The target is a DUF551 domain-containing protein from Phyllobacteriaceae.

Target sequence: MADRKPIASAPTDGSKVTVLWKDGAGVVSESVGQYRDGAWWVYTDSDTQKKVDPTSWRPVSSDDDDDQ

Starting antibody Fv, numbered sequentially along each chain: VH: EVQLVQSGAEVKKPGESLKISCKGSGYSFTNYNLGWVRQMPGKGLEWMGMIWLREGEAYYSEKFKVQVTISADKSISTAYLQWSSLKASDTAMYYCAREEFSFSNPLDYWGQGTLVTVSS VL: DIVMTQTPLSLSVTPGQPASISCRSSQSLRVLPKYYVLHWYLQKPGQSPQLLIYERSKRASGVPDRFSGSGSGTDFTLKISRVEAEDVGVYYCMQDLQTPKTFGQGTKVEIK

This is the structural model for those sequences.
Amino acid sequence: MADRKPIASAPTDGSKVTVLWKDGAGVVSESVGQYRDGAWWVYTDSDTQKKVDPTSWRPVSSDDDDDQ
Amino acid sequence: EVQLVQSGAEVKKPGESLKISCKGSGYSFTNYNLGWVRQMPGKGLEWMGMIWLREGEAYYSEKFKVQVTISADKSISTAYLQWSSLKASDTAMYYCAREEFSFSNPLDYWGQGTLVTVSS
Amino acid sequence: DIVMTQTPLSLSVTPGQPASISCRSSQSLRVLPKYYVLHWYLQKPGQSPQLLIYERSKRASGVPDRFSGSGSGTDFTLKISRVEAEDVGVYYCMQDLQTPKTFGQGTKVEIK
């Protein structure tokens, strides 16, 4: 399990990282995102990215490489 | 129709400066990043860097960071690649390419290339 | 930087026969279950590169279905089910996980 770091330390150069954010209902979510256009964007399904305000990040983990 | 049109071929001497251009049309220019790719004669492709067109901020591969400047003029939908002092080893084909902004950032449309020849 | 290694570097194919190109990355390109930021490009003789396959297996607009991409983890394959004369050129894989983006060395495909 990779350690989480404060979002201020995250790369903002277009590298993909896993970010953690909390929505207005207090639900904690985690997904892969990238910094672009002054904001963090995460992948939520196959169609779109959405803008989020994350609190922490970690390097992308390859927990399962046997995807078919 | 998405198009990227680059400035013409250049023949230069070592030590000279150069600025080549890439003009985008047929899409909202500032909604995408624009990358630059080098191809040395007979060699493969190397991603040099890109410019985040909305903010004008450029990001570079470390190999190229001191060697070139990437910039843009949004008012004329044009990005630039610039050297302050060319070397013979800069002889190459240079492509601009649009970086898609979706889940990932593939280079989905490419310019025709600008051949830069640097010889003494 | 993530290193991308292609094999073979050169491939000569009889028209109508299949071709297969391997690409290996120095670290996993998996960003989500079943989602990989690995793209393929074709550079035909005298032309600019063109996007062929993105995100491991998705065909770019206008790309014929004889082209397919597959793989997982660090090992990826581009297949051409029946090679045609218009398929000649150099094929490159590219990782899109970390800046800088990096390409494989290229695989030259020729008709024999």

All structures and binding outcomes here are computed predictions, not measurements.

Heavy Glu100→Asp shortens an acidic side chain in CDR-H3 that has no consistent contact with the target. For this variant, predicted affinity relative to the starting design stays level. The aspartate also finds no partner, which probably explains the indifference, and the edit is not kept.

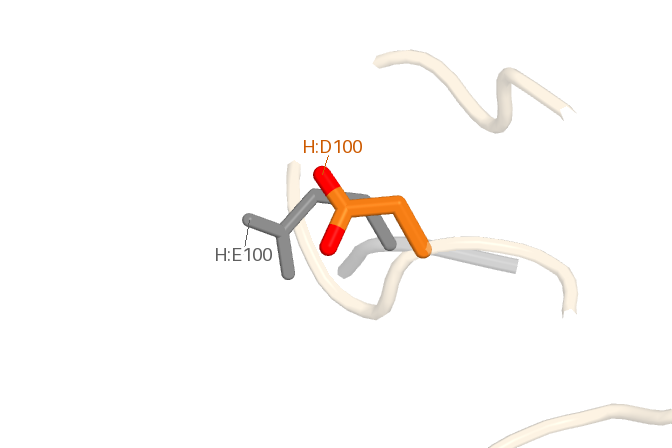
Heavy Glu100→Asp, with the old side chain gray and the new one orange; target residues, blue in close-ups, are too distant to appear here. The close-ups each come from a single predicted structure, whose polar contacts are dashed; a bond that most other predictions lack is treated as absent in the text.

Heavy Arg54→Lys/light Asp96→Glu alters two salt-bridging residues while keeping their charges. The CDR-H2 arginine pairs with target Asp37, and the CDR-L3 aspartate holds target Lys16 through both charge and a backbone hydrogen bond. Engineered into the starting design, the pair is predicted to loosen binding and is dropped. Neither new residue can be placed reliably, so the contacts offer no explanation.

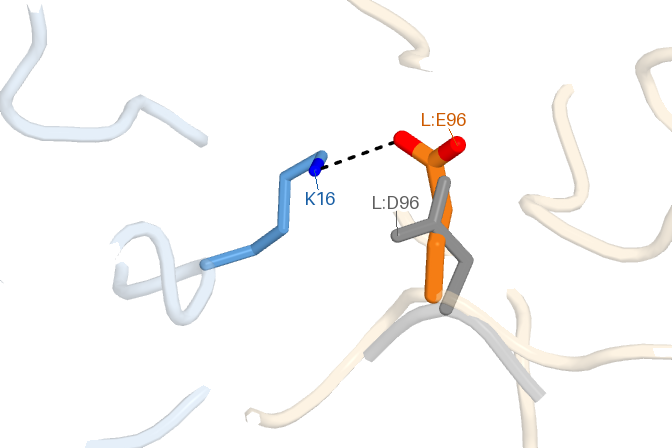
Light Asp96→Glu beside target Lys16.

Heavy Arg54→Lys/heavy Phe103→Leu combines the same lysine with a change in CDR-H3, where the phenylalanine rests against target Tyr43. With these edits installed, the antibody is expected to be a superior binder, and it becomes the best design so far. The lysine touches target Asp37 without a salt bridge, the leucine still meets target Tyr43, and heavy Phe101 gains contact with target Gln49. The smaller leucine may let the loop settle, although neither edit is isolated.

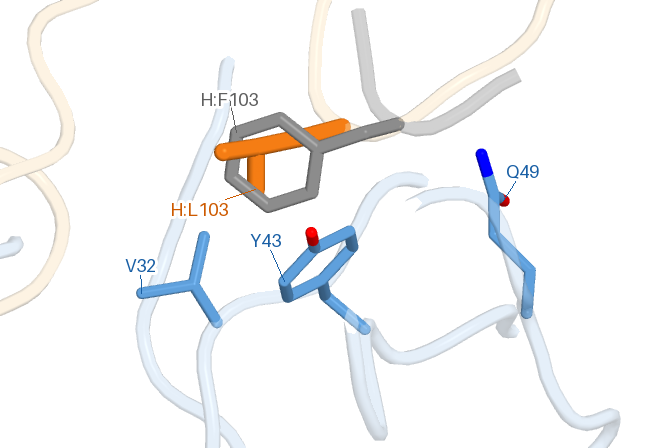
Heavy Phe103→Leu with target Val32, Tyr43 and Gln49.

Light Tyr36→Glu replaces a CDR-L1 tyrosine that lies against target Asp67 and hydrogen-bonds to it. If this edit were made, modelled binding would be severely compromised, so the tyrosine stays. The glutamate's position is uncertain, but exchanging a hydrogen-bond donor for a negative charge beside an aspartate plausibly causes repulsion.

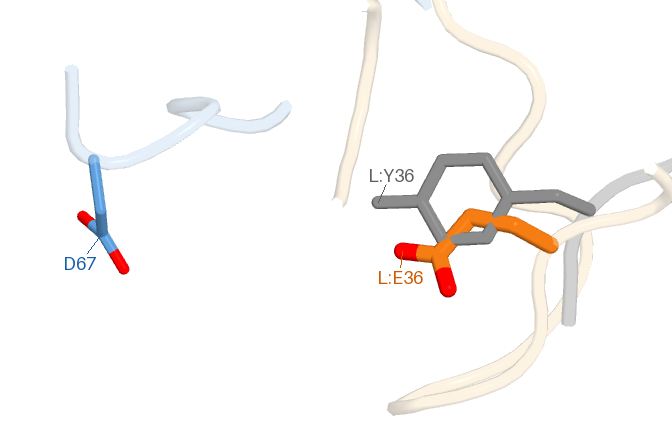
Light Tyr36→Glu beside target Asp67.

Light Ser28→Tyr enlarges a CDR-L1 residue that touches target Ser62. Carrying this edit, the modelled complex appears less stable than the best design so far, and serine is retained. The tyrosine keeps that contact, and heavy Leu103 gains contacts with target Lys16 and Val32. However, heavy Lys54, heavy Tyr59 and light Leu32 lose interactions with target Asp37, Thr12 and Val32, respectively, suggesting that the added bulk shifts the whole interface.

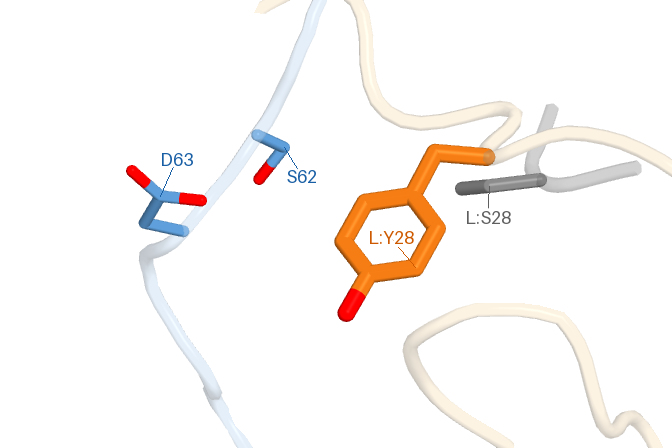
Light Ser28→Tyr with target Ser62 and Asp63.

Heavy Trp52→Phe/light Val37→Leu shrinks a CDR-H2 ring lying against target Tyr35 and Arg36, and lengthens a CDR-L1 residue with no regular partner. Predicted affinity rises, and both edits are carried forward. The phenylalanine only grazes the target, while the leucine reaches target Lys16. Light Tyr35 now meets target Asp45, and light Glu55 and Lys58 hydrogen-bond to target Ser46. Together, the edits seem to seat the light chain more closely.

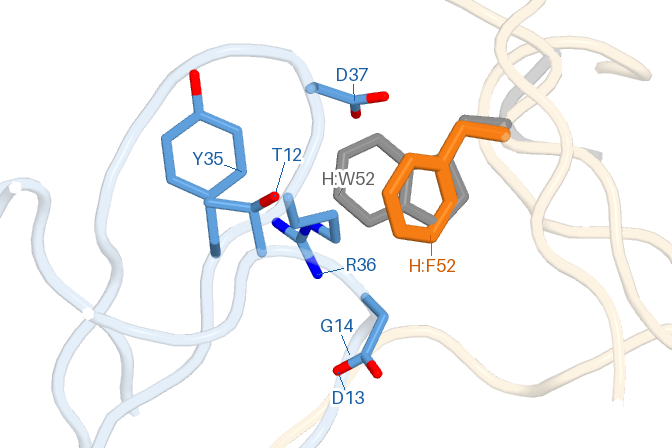
Heavy Trp52→Phe with target Thr12, Asp13, Gly14, Tyr35, Arg36 and Asp37.

Light Tyr35→Val removes a CDR-L1 ring that contacts target Asp45 and Ser46. Introduced into the best design so far, the edit is predicted to tighten binding and is adopted. The valine merely brushes target Ser46, but light Leu32 gains packing against target Tyr43 and Asp45, and heavy Glu99 forms a salt bridge with target Arg36. The ring may have been keeping other residues from their partners.

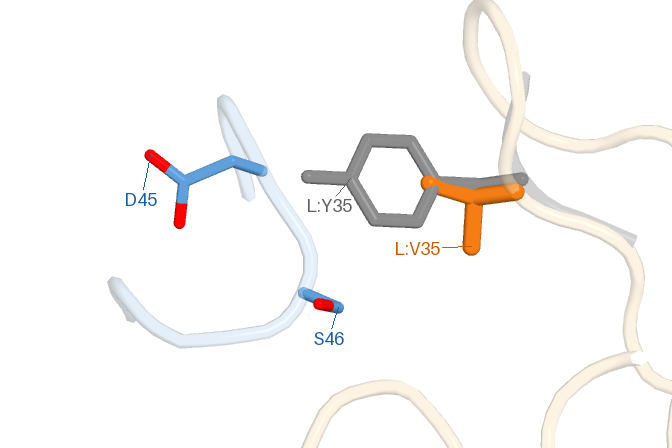
Light Tyr35→Val with target Asp45 and Ser46.

Heavy Ser102→Gly/light Lys101→Tyr changes a CDR-H3 serine whose backbone hydrogen-bonds to target Gln34, along with a CDR-L3 lysine lacking any stable contact. With both installed, the antibody is predicted to be an inferior binder, and neither is kept. Both new residues make only glancing contact. Light Thr99 gains hydrogen bonds to target Asp13 and Ser15, but the heavy chain loses interactions with target Arg36, Asp37 and Gly38. A more flexible CDR-H3 or crowding by the tyrosine could be responsible.

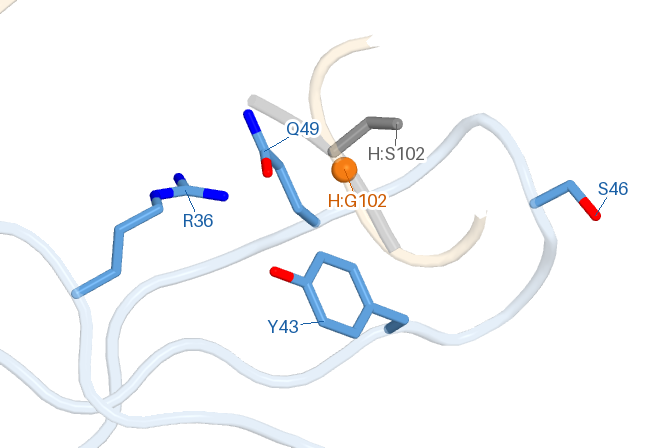
Heavy Ser102→Gly with target Arg36, Tyr43, Ser46 and Gln49.

Heavy Asn31→Asp/heavy Tyr32→His alters two CDR-H1 residues that do not steadily engage the target. If these edits were made, binding would be expected to remain about the same, and they are not adopted. The replacements make no lasting contact either, consistent with both positions lying outside the interface.

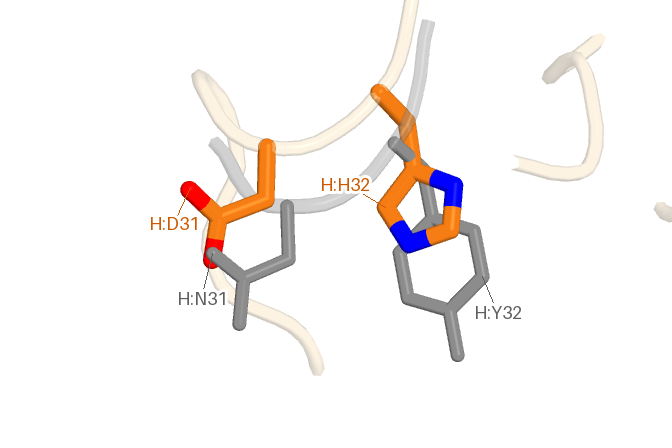
Heavy Asn31→Asp/heavy Tyr32→His, with no target residue near enough to draw.

Heavy Phe101→Tyr/light Lys101→Tyr adds a hydroxyl to the CDR-H3 ring packed against target Arg36 and Trp41, and again replaces the unengaged lysine. Carrying the pair, the modelled complex appears far less stable, and the variant is discarded. Heavy Tyr101 keeps target Arg36 but leaves Trp41 and bonds to the backbone of target Asp37, while light Tyr101 skims target Gly14 and Lys16. The salt bridges to target Arg36 and Lys16 and the hydrogen bond to target Gln34 disappear, probably outweighing new bonds from light Thr99.

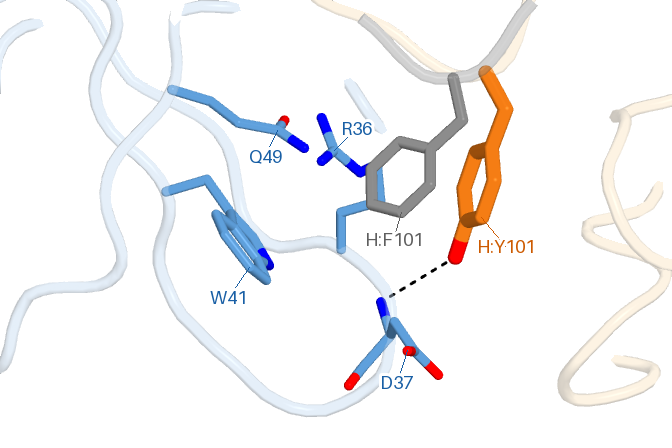
Heavy Phe101→Tyr with target Arg36, Asp37, Trp41 and Gln49.

Heavy Asn31→Asp/heavy Phe101→Tyr pairs the same ring change, beside target Arg36 and Trp41, with an edit at a noncontacting position. Predicted affinity falls, and the best design so far stands. The tyrosine again gives up target Trp41 for a hydrogen bond to target Asp37, and heavy Lys54, Glu55 and Tyr59 lose contacts. Because the aspartate remains unengaged and was tolerated earlier, the hydroxyl is the likelier cause.

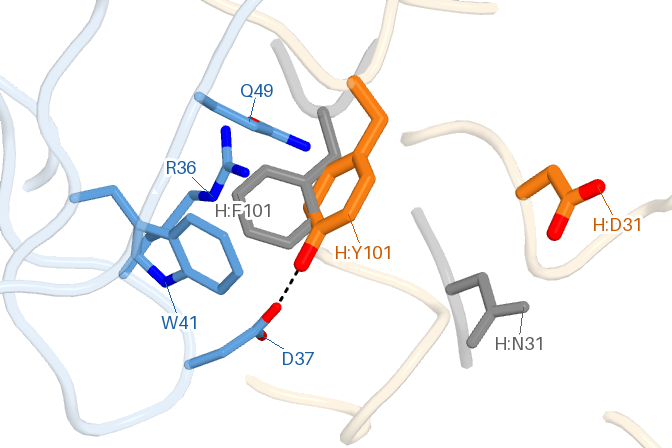
Heavy Asn31→Asp/heavy Phe101→Tyr with target Arg36, Asp37, Trp41 and Gln49.

Heavy Phe52→Met/heavy Glu99→Met replaces the CDR-H2 ring now resting on target Asp13 and the CDR-H3 acid paired with target Arg36. Built into the best design so far, the edits are predicted to loosen binding greatly and are rejected. Heavy Met52 scarcely reaches the target, heavy Met99 has no stable partner, and heavy Leu103 and light Leu32 both leave target Val32. Losing the charge pair probably contributes, despite a new one between light Lys58 and target Asp47.

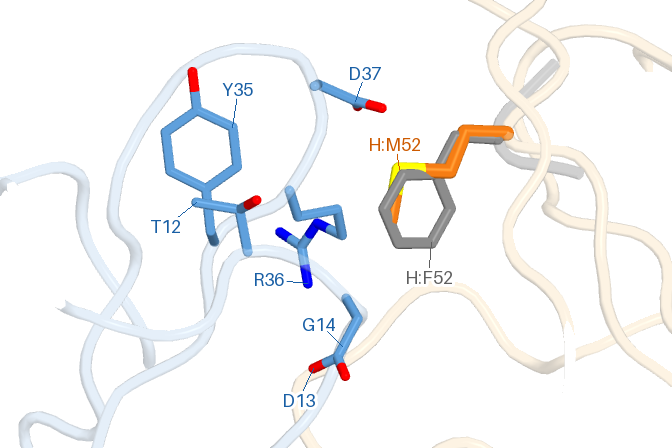
Heavy Phe52→Met with target Thr12, Asp13, Gly14, Tyr35, Arg36 and Asp37.

Heavy Gly56→Ser/light Lys101→Tyr changes residues in CDR-H2 and CDR-L3, neither in steady contact with the target. With these installed, the antibody is expected to be a poorer binder, and both are left out. The serine stays unengaged and the tyrosine brushes target Gly14 and Lys16. Light Thr99 rearranges its hydrogen bonds, and light Asp96 loses its salt bridge to target Lys16. All three variants containing light Tyr101 fare worse, suggesting that the ring disturbs CDR-L3, though it has not been tested alone.

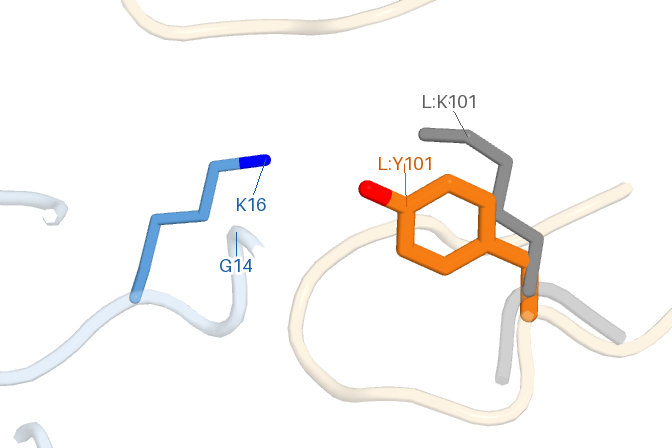
Light Lys101→Tyr with target Gly14 and Lys16.

Light Arg30→Asn/light Asp96→Tyr neutralizes the CDR-L1 and CDR-L3 residues that form salt bridges with target Asp67 and Lys16, respectively. If these edits were made, predicted binding would be compromised, so the charges remain. The asparagine makes only marginal contacts, while the tyrosine keeps the backbone bond to target Lys16, bonds to the backbone of target Asp13 and touches target Gly14. These additions apparently cannot replace the charge pairs.

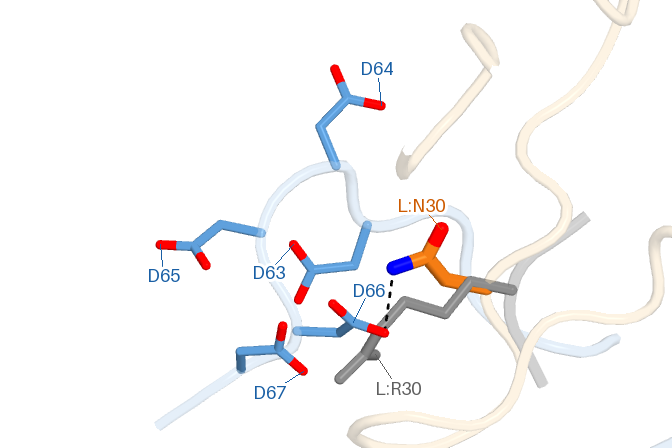
Light Arg30→Asn beside target Asp63 through Asp67.

Heavy Leu103→Tyr/light Arg30→Lys changes the leucine nestled among target Val32, Tyr43 and Ser46, and the arginine paired with target Asp67. Carrying both, the modelled complex appears much less stable, and neither is retained. The lysine preserves the salt bridge and adds contact with target Asp63, but the tyrosine keeps only target Tyr43, and heavy Glu99 loses its bridge to target Arg36. A ring too large for the leucine's site is a plausible cause, although the edits are not separated.

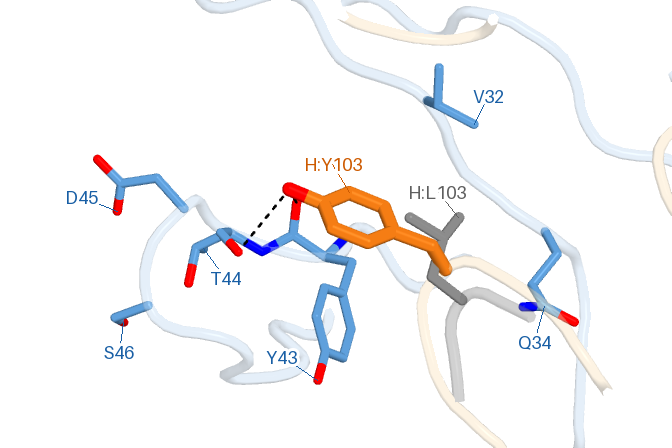
Heavy Leu103→Tyr with target Val32, Gln34 and Tyr43 through Ser46.

Light Lys34→Arg exchanges basic residues in CDR-L1, where the lysine touches target Asp67 and hydrogen-bonds to it through the backbone. Predicted affinity stays level, and the lysine is kept. The arginine makes no persistent contact, so those interactions may be dispensable while light Arg30 and Tyr36 hold the same aspartate.

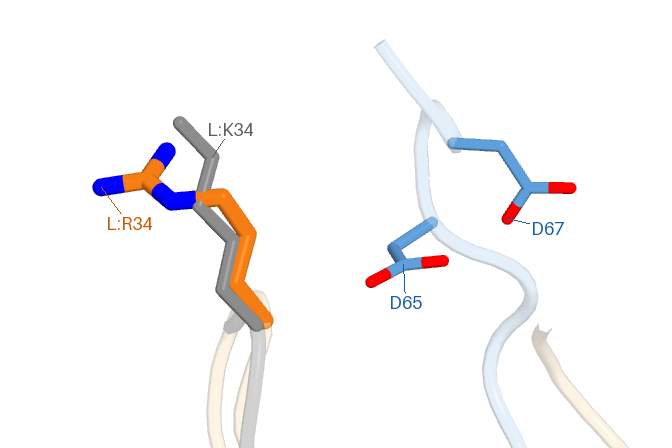
Light Lys34→Arg with target Asp65 and Asp67.

Heavy Tyr32→His changes a noncontacting CDR-H1 residue on its own. Engineered into the best design so far, the edit is predicted to preserve binding and is not adopted. The histidine likewise has no steady partner, and light Leu32 loses contact with target Tyr43 at no evident cost.

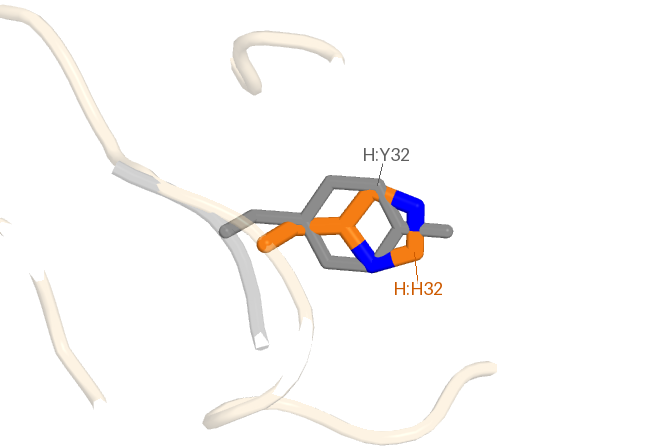
Heavy Tyr32→His, with no target residue close enough to show.

The best design overall carries heavy Trp52→Phe/Arg54→Lys/Phe103→Leu and light Tyr35→Val/Val37→Leu. It is predicted to bind far better than the starting design, with moderate confidence in the modelled interface.

Final sequence: VH: EVQLVQSGAEVKKPGESLKISCKGSGYSFTNYNLGWVRQMPGKGLEWMGMIFLKEGEAYYSEKFKVQVTISADKSISTAYLQWSSLKASDTAMYYCAREEFSLSNPLDYWGQGTLVTVSS VL: DIVMTQTPLSLSVTPGQPASISCRSSQSLRVLPKVYLLHWYLQKPGQSPQLLIYERSKRASGVPDRFSGSGSGTDFTLKISRVEAEDVGVYYCMQDLQTPKTFGQGTKVEIK

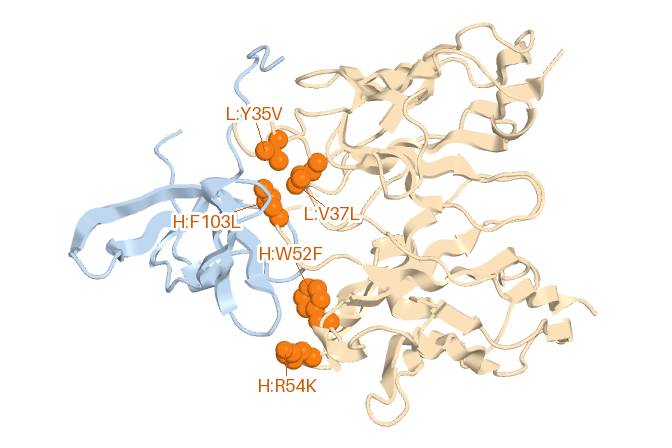
The whole final complex, with the target pale blue, the binder pale orange and side chains that differ from the start as orange spheres.

The predictions favor a binder that meets three charged target residues with complementary partners. Target Arg36 takes an acid at heavy 99, and target Lys16 takes aspartate at light 96. Target Asp67, in the acidic tail, takes a basic residue at light 30 and tyrosine at light 36. Hydrophobic packing completes the interface, with heavy Phe101 against target Arg36 and Trp41, and heavy Leu103 and light Leu32 against target Val32 and Tyr43.

Modest size is often preferred, most clearly with valine at light 35. Phenylalanine at heavy 52, lysine at heavy 54, leucine at heavy 103 and the longer leucine at light 37 are supported only as parts of paired edits. The substitutions tried at heavy 31, 32 and 100 and at light 34 make little predicted difference.

The predictions disfavor glutamate at light 36 and tyrosine at light 28. On the evidence of paired edits, they also disfavor neutralizing the three charge pairs or placing tyrosine at heavy 101, heavy 103 or light 101. A new local hydrogen bond appears to be worth little when it comes with lost contacts elsewhere in the interface.